# Mutating a minibinder against a bacterial glutaredoxin domain

The starting design was a helical minibinder of 87 residues, and it had no well-defined way of sitting on its target, a bacterial glutaredoxin domain-containing protein.

Target: MRKILNETKITPKAQESMASFYAPIIVEIEQAIQSNEWVVIGMAHNPPVKNARKLLKERNIKYKYIEHGNYFNGWKLRLAIKLWSGWPTFPQVFHNGILVGGSSDLKAYLASK

Starting binder: GEEAAEAYARAVVGMSDEELKALAGRMLKLSPEEKREFVELMKAFLGEEGGLIVEKLIRRMPEYDLEDMVEILADLREAFREKLASQ

Here is the predicted structure of the unmutated complex.
């Protein structure tokens, strides 16, 4: 696993700030990945996101799509999502609450079934 | 500079949908030098993060058709509108 800064190395005040950074959106995402077999998190006008959605649609797989922002807005919210999941790009695809990865990972995952 | 970036933003905000579509067509045909100038303009107006995001957009430009570019520019027009309103 990628190393993350140990909580014992973070002041209580800083921990508070980190925990509050777009917290309601993170809660909504956590609820979505627990309530839906497939979740795709993406952004507008992103070719890899379009490809991931196409891969699922072609297989008649029902999925929840969560879109946050476009090229010119929403980038702090998207940063919060990346910090939460540890995945640095979009899409972020979840199956049964488990992060599969991006579009290429989804393709490989579906081919292994 | 900053004055040129603001003037560009005000011009884009003032565009009709038809003018925006014409701009989208021109954007799809930018030379490499013009692309670099656009990145610097966006950096000047939207900040460093905006510049990095626009660089990603530029790299993906061959994957977009006119309709895609029109929608991207409509998003840009709205972002400019919001930025100008906050000043």
């Amino acid at each position: 696993m990628r190393k993350i800064l140990n909580e014992t190395k973070i002041t209580p005040k800083a921990q508070e700030s980190m925990a509050s950074f777009y917290a309601p959106i993170i809660v909504e995402i956590e609820q979505a990945i627990q309530s839906n077999e497939w979740v795709v998190i993406g952004m507008a006008h992103n070719p890899p996101v379009k490809n991931a959605r196409k891969l699922l649609k072609e297989r008649n797989i029902k999925y929840k799509y969560i879109e946050h922002g476009n090229y010119f807005n929403g980038w702090k919210l998207r940063l919060a999502i990346k910090l939460w999941s540890g995945w640095p790009t979009f899409p972020q695809v979840f199956h049964n609450g488990i992060l599969v990865g991006g579009s290429s990972d989804l393709k490989a995952y579906l081919a292994s079934k | 500079g900053e004055e040129a970036a603001e003037a560009y933003a005000r011009a884009v905000v003032g565009m009709s949908d038809e003018e925006l579509k014409a701009l989208a067509g021109r954007m799809l045909k930018l030379s490499p030098e013009e692309k670099r100038e656009f990145v610097e303009l966006m950096k000047a107006f939207l900040g460093e993060e905006g510049g990095l995001i626009v660089e990603k957009l530029i790299r993906r430009m061959p994957e977009y058709d006119l309709e895609d570019m029109v929608e991207i520019l409509a998003d840009l027009r709205e972002a400019f509108r919001e930025k100008l309103a906050s000043q």

All structures here were computed rather than measured, as was every verdict on whether binding rose, fell or held. Each candidate was built on the current lead, the best design so far, and its mutations were kept only if it took over that role. Mutated residues always belong to the binder.

## Candidate 1: R60→I

R60, in helix 4, had no partner that could be assigned while the binder's placement was uncertain. Replacing it with isoleucine was predicted to impair binding. The placement stayed uncertain, so contacts offered no explanation.

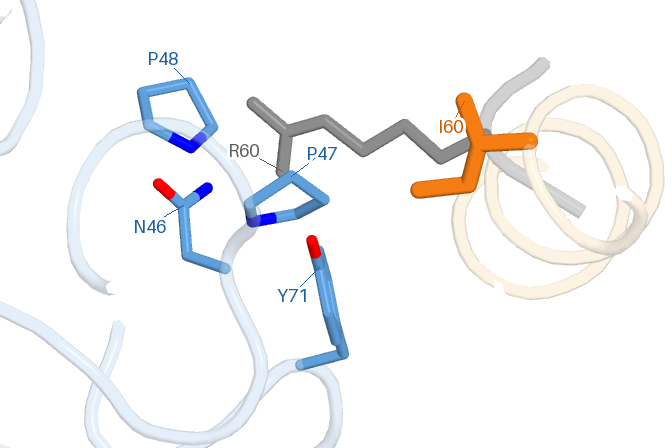
R60→I near target N46, P47, P48 and Y71, with the old side chain in gray, the new one in orange and target residues in blue. The close-ups each come from a single predicted structure, whose polar contacts are dashed; the text goes by what most predictions agree on, which may be fewer bonds.

## Candidate 2: R60→P + E63→V + L76→E

R60 and E63 lay in helix 4 and L76 in helix 5, none with known contacts. Computed binding went down, and no clear interface emerged. Proline may have disturbed its helix, but the mutations could not be judged separately.

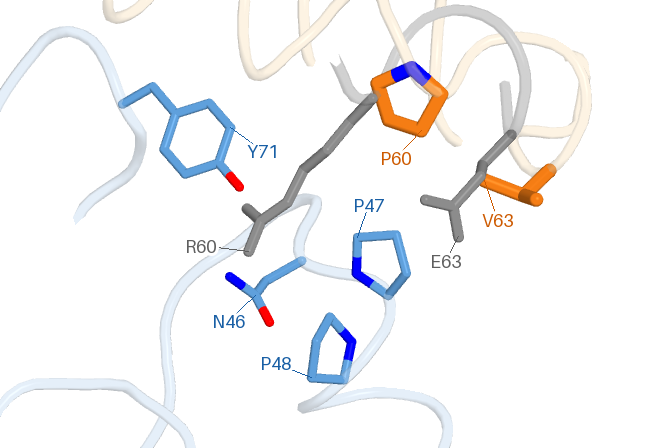
R60→P and E63→V, with target N46, P47, P48 and Y71.

## Candidate 3: I72→T

This mutation put a smaller, polar side chain at I72 in helix 5, whose partners were also undefined. Predicted affinity fell. The binder remained unsettled, and lost hydrophobic surface was only a possible cause.

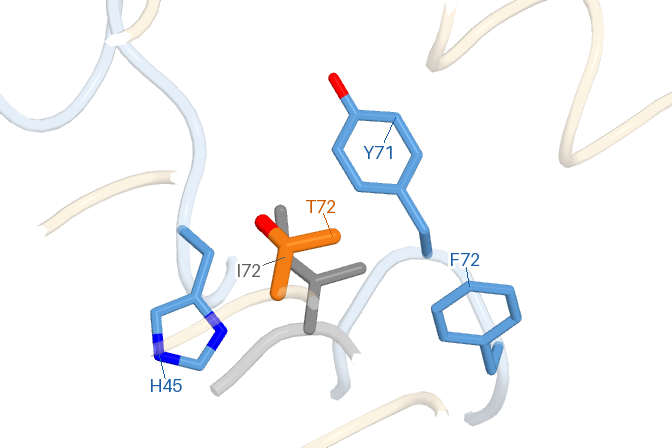
I72→T beside target H45, Y71 and F72.

## Candidate 4: Y64→K

Y64 sat in the loop between helices 4 and 5, without an established contact. Swapping its ring for a charged lysine was expected to reduce affinity. There was no dependable model of the complex to say why.

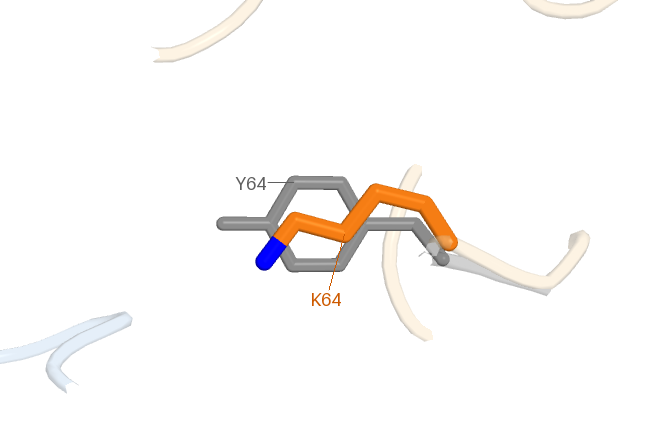
Y64→K, with the old binder laid onto the new pose and no target residue close enough to draw.

## Candidate 5: L57→M + Y64→E + L76→K

These mutations spanned helix 4, the loop and helix 5, at positions with no assignable contacts. Predicted binding was reduced, and the starting design remained the current lead. Docking was still ambiguous, and no single mutation could be blamed.

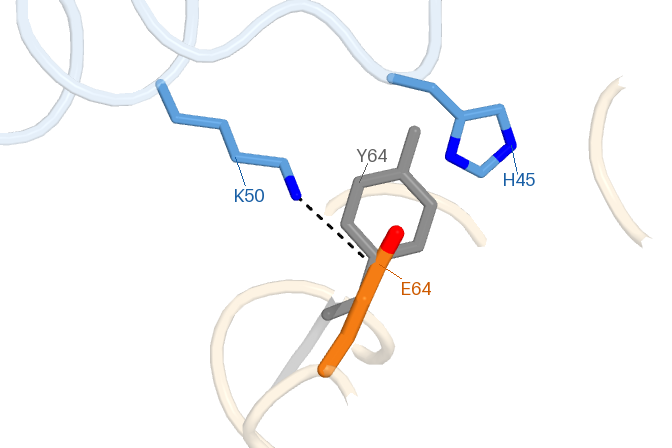
Y64→E near target H45 and K50, with the old binder laid onto the new pose.

## Candidate 6: I53→D

I53 was a hydrophobic residue in helix 4, likewise without a defined partner. Aspartate here was predicted to improve binding, and this candidate became the current lead.

The binder now had a recognizable position, with helices 4 and 5 against the target's loop residues H45, Y71 and F72. D53 itself made no persistent contact. Removing a greasy side chain may have discouraged competing orientations, though the contacts did not establish that.

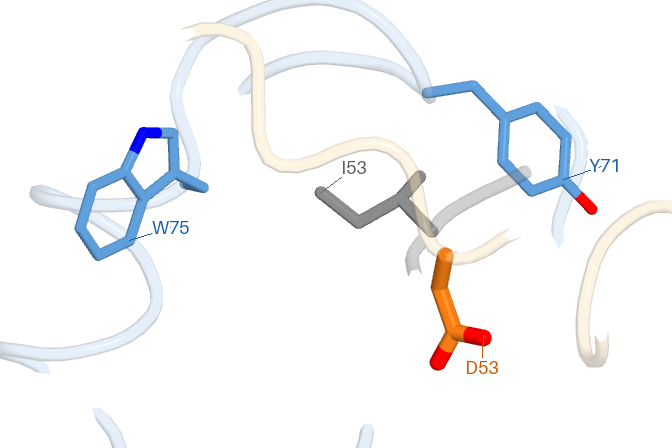
I53→D with target Y71 and W75.

## Candidate 7: D75→I

In helix 5, D75 hydrogen-bonded to target H45 and N70 and rested against N70 and F72. With isoleucine in its place, computed binding dropped sharply and the defined placement was lost. Isoleucine's side chain cannot accept hydrogen bonds, which probably made it a poor match for this polar patch.

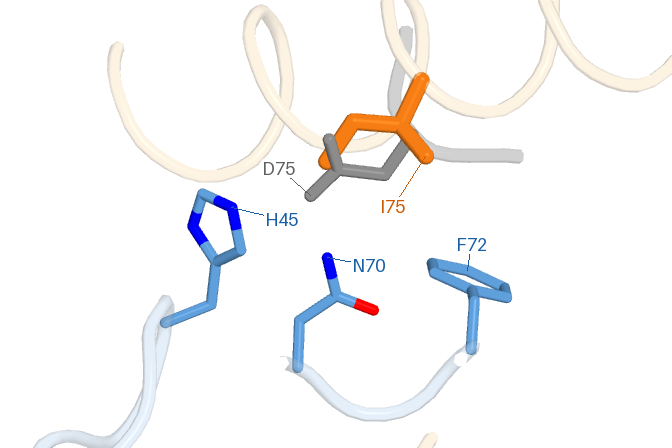
D75→I with target H45, N70 and F72.

## Candidate 8: E49→K + L57→D + A79→I

In helix 4, E49 made a backbone hydrogen bond with target W75, and L57 leaned on target Y71. A79, in helix 5, touched target F72. Together the mutations were predicted to impair binding severely, leaving no reliable interface. A reversed charge, a new charge against an aromatic ring and extra bulk were all plausible causes.

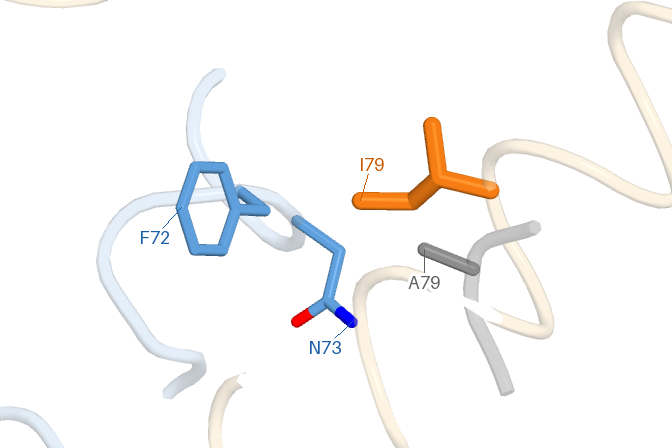
A79→I beside target F72 and N73.

## Candidate 9: I72→A

The binder's I72 now nestled against target H45 and F72. Trimming it to alanine made predicted affinity fall steeply, and the binder no longer docked convincingly. As threonine had also fared poorly earlier, this spot probably needed a sizable hydrophobic side chain to reach both rings.

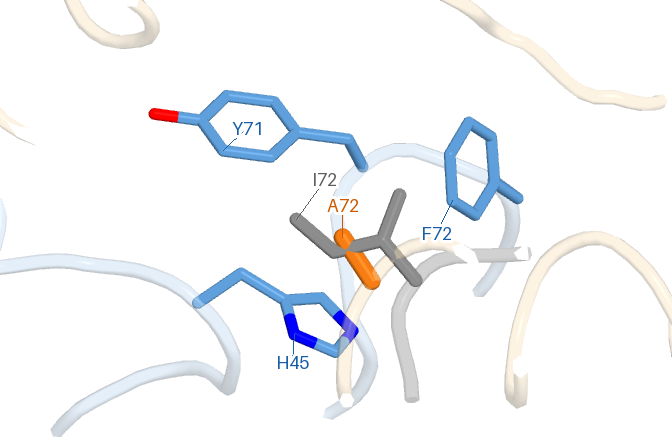
I72→A with target H45, Y71 and F72.

## Candidate 10: E63→M

E63, at the end of helix 4, lay against target P47. Methionine was expected to reduce affinity greatly, and the binder's position became uncertain. That contact did not explain the loss, since methionine should also be able to sit against a proline.

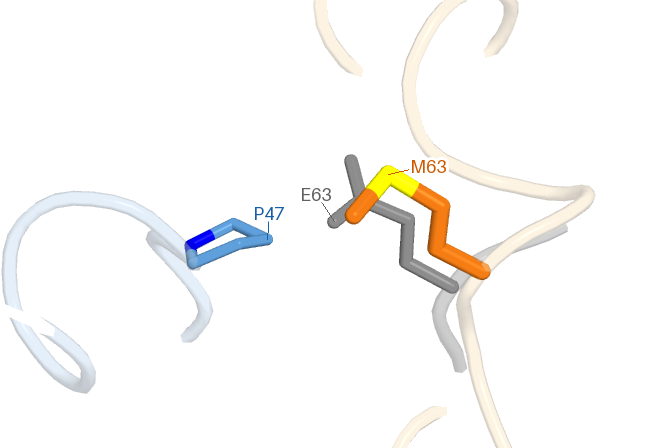
E63→M near target P47, with the variant laid onto the earlier design's pose.

## Candidate 11: L57→S

This time L57, the helix 4 leucine against target Y71, was mutated alone. Predicted binding was much reduced, with no settled pose. Serine is small and polar, so it likely left the tyrosine ring without a hydrophobic partner.

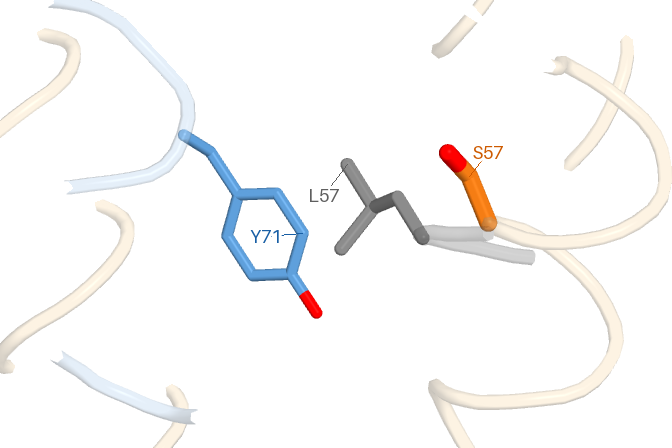
L57→S near target Y71, with the variant laid onto the earlier design's pose.

## Candidate 12: K56→E

K56, in helix 4, only grazed target Y71. Reversing its charge raised predicted affinity substantially and gave a new current lead.

E56 had no consistent target contact, but its surroundings rearranged. Binder D53 formed a salt bridge with target R78, and binder V54 met target F72. Binder E49 traded its backbone hydrogen bond for packing against target W75, while binder L52 let go of target Y71 and F72. With basic residues such as the target's R78 and K50 at this site, a more negative binder may have been a better electrostatic match.

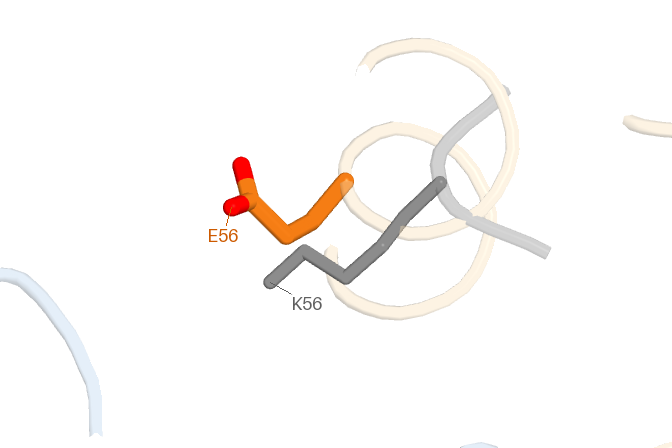
K56→E, with no target residue close enough to draw.

## Candidate 13: L46→I + D53→E + Y64→M

L46, in helix 3, touched target F72, and D53 paired with target R78. Y64 rested on target P47 and hydrogen-bonded to target Y71. Computed binding went down with the three mutations.

E53 kept the salt bridge and added contact with target W75. I46, however, lost its hold on the target, and M64 lay against P47 and Y71 without the hydrogen bond. Either loss could have contributed.

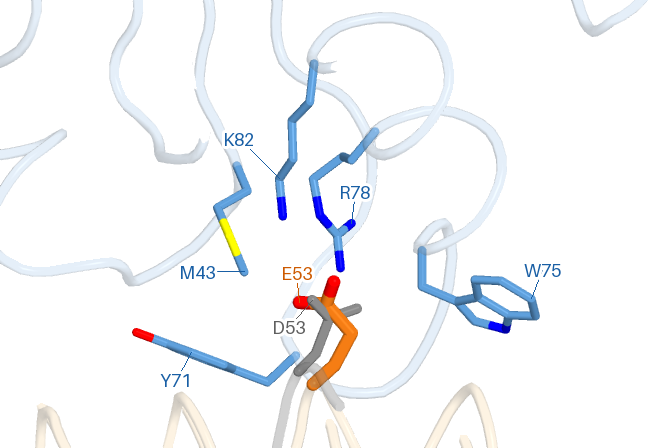
D53→E with target M43, Y71, W75, R78 and K82.

## Candidate 14: Y64→F

This mutation removed just the hydroxyl from Y64, which contacted target P47 and hydrogen-bonded to target Y71. Predicted binding was essentially unchanged, so tyrosine stayed.

F64 lay against both residues. Elsewhere, binder G51 and D53 gained backbone hydrogen bonds to target N73 and Y71, respectively, and binder L52 regained target F72, while binder L46, E49 and V54 lost packing contacts. These changes may have canceled out.

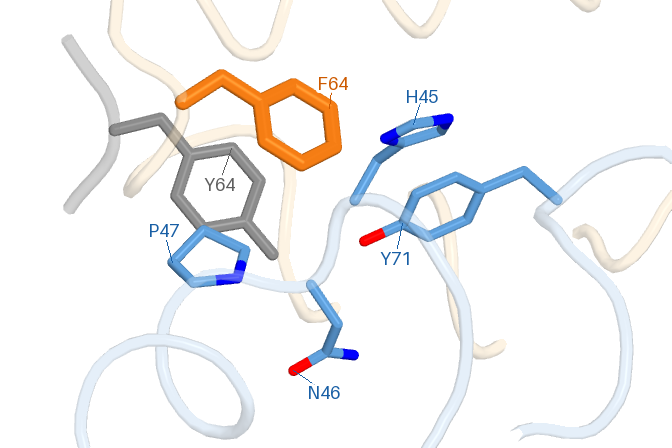
Y64→F with target H45, N46, P47 and Y71.

## Candidate 15: G50→Q

G50, in helix 4, had no side chain and merely brushed target W75. Glutamine was expected to enhance affinity, and the candidate became the current lead.

Q50 hydrogen-bonded to the target backbone at Y71, N73, G74 and W75, and fitted against F72, N73 and W75. Its amide can both donate and accept hydrogen bonds, which probably suited the loop's exposed backbone. In helix 5, binder E71 gained a hydrogen bond to target H45, and binder A79 came against target F72.

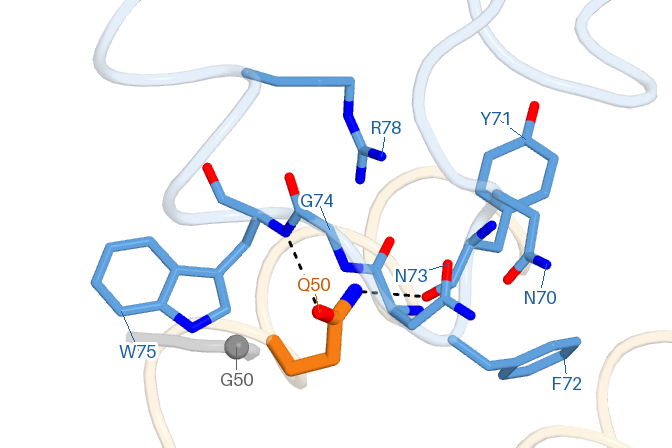
G50→Q with target N70, Y71, F72, N73, G74, W75 and R78.

## Candidate 16: R60→L

R60 now stretched across target P47 and P48. Leucine left computed binding about level and was not adopted. It made only glancing contact with target N46, P47 and Y71, suggesting that arginine's packing was not essential in this design.

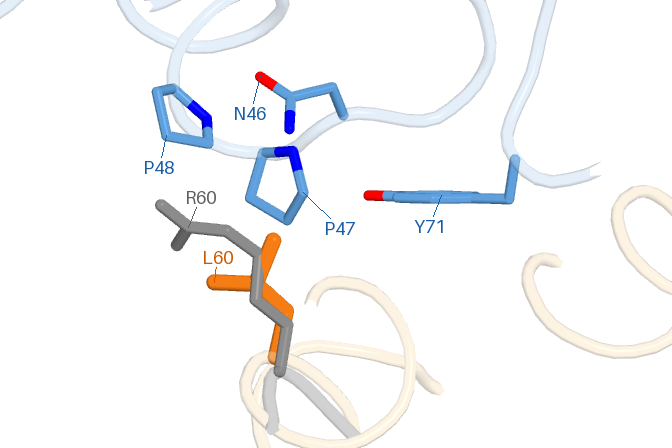
R60→L with target N46, P47, P48 and Y71.

## Candidate 17: D68→E

D68, in helix 5, formed a salt bridge with target K50. Lengthening it to glutamate made little difference to predicted affinity, and the current lead stood. E68 preserved the bridge, although binder E71 lost its hydrogen bond to target H45. Either acid seemed able to reach the lysine.

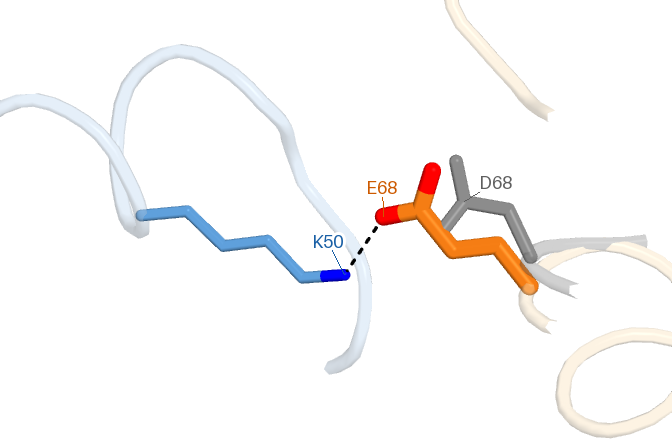
D68→E with target K50.

## Candidate 18: Y64→F

The mutation returned in a binder carrying Q50. Here Y64 lay against target P47 and Y71 and hydrogen-bonded to Y71 and the backbone of target H45. This time, predicted affinity fell sharply.

F64 kept the packing but not the hydrogen bonds, and the binder shifted. Binder Q50 lost its bond to the target Y71 backbone, and binder L46 and E49 came away from target F72 and W75. New contacts from binder M42, E48 and G51 apparently did not compensate. The hydroxyl may have steadied this particular arrangement, despite being dispensable earlier.

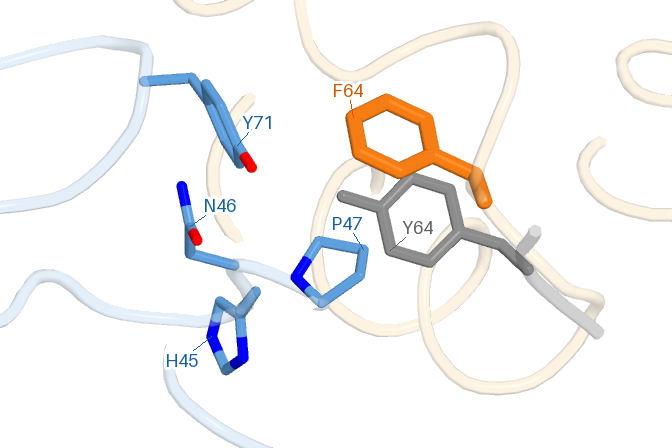
Y64→F in the Q50 background, with target H45, N46, P47 and Y71.

## Candidate 19: Y64→F + L66→P + D68→E

Y64 again started with its packing on target P47 and Y71 and its hydrogen bonds to H45 and Y71. L66, early in helix 5, had no regular target contact, and D68 paired with target K50. The combination was predicted to improve binding and became the current lead.

F64 still sat against P47 and Y71, and P66 made no lasting contact. E68 kept the salt bridge while also touching and hydrogen-bonding to target H45, as binder E71 and D75 gave up their hydrogen bonds to it.

Neither Y64→F nor D68→E had helped alone. Proline may have stiffened the start of helix 5 and positioned its neighbors, but it was never tested alone, so the credit belonged to the combination.

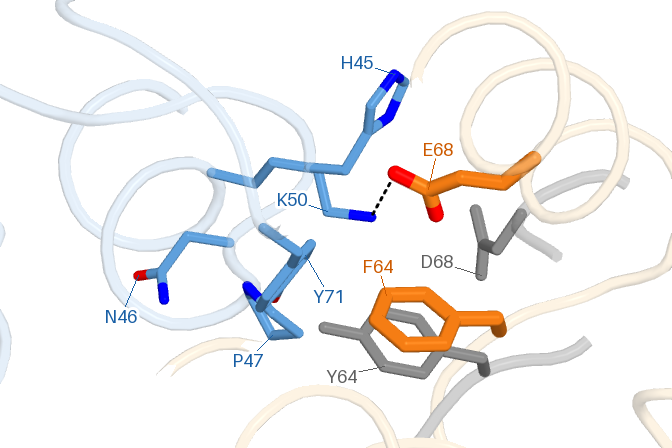
Y64→F and D68→E with target H45, N46, P47, K50 and Y71.

## The resulting design

Candidate 19 was the best overall, carrying G50→Q + I53→D + K56→E + Y64→F + L66→P + D68→E. Its predicted binding was far better than the starting design's, and its interface was modelled with confidence.

Final binder: GEEAAEAYARAVVGMSDEELKALAGRMLKLSPEEKREFVELMKAFLGEEQGLDVEELIRRMPEFDPEEMVEILADLREAFREKLASQ

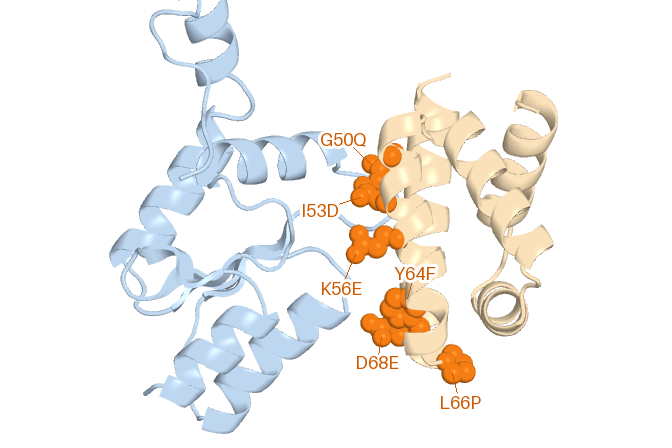
The final complex, with the target in pale blue, the binder in pale orange and side chains that differ from the start as orange spheres.

## What this target wants

The predictions favored hydrophobic cover for the target's Y71 and F72. Binder L57 and I72 were central to it, supported by L46, V54, L76 and A79. An aromatic residue at binder position 64 bridged target P47 and Y71, with the choice of tyrosine or phenylalanine depending on the surrounding sequence.

Around that core, they favored polar partners: glutamine at binder position 50 for the backbone of the target's Y71 to W75 stretch, and acids at binder positions 53 and 68 for target R78 and K50. Glutamate was preferred to lysine at binder position 56.

The changes to avoid, by these predictions, were small or polar replacements for binder L57 and I72, and hydrophobic replacements for binder D75 and E63. Combinations deserved their own test, since the same mutation could be neutral, harmful or part of a computed gain depending on its company.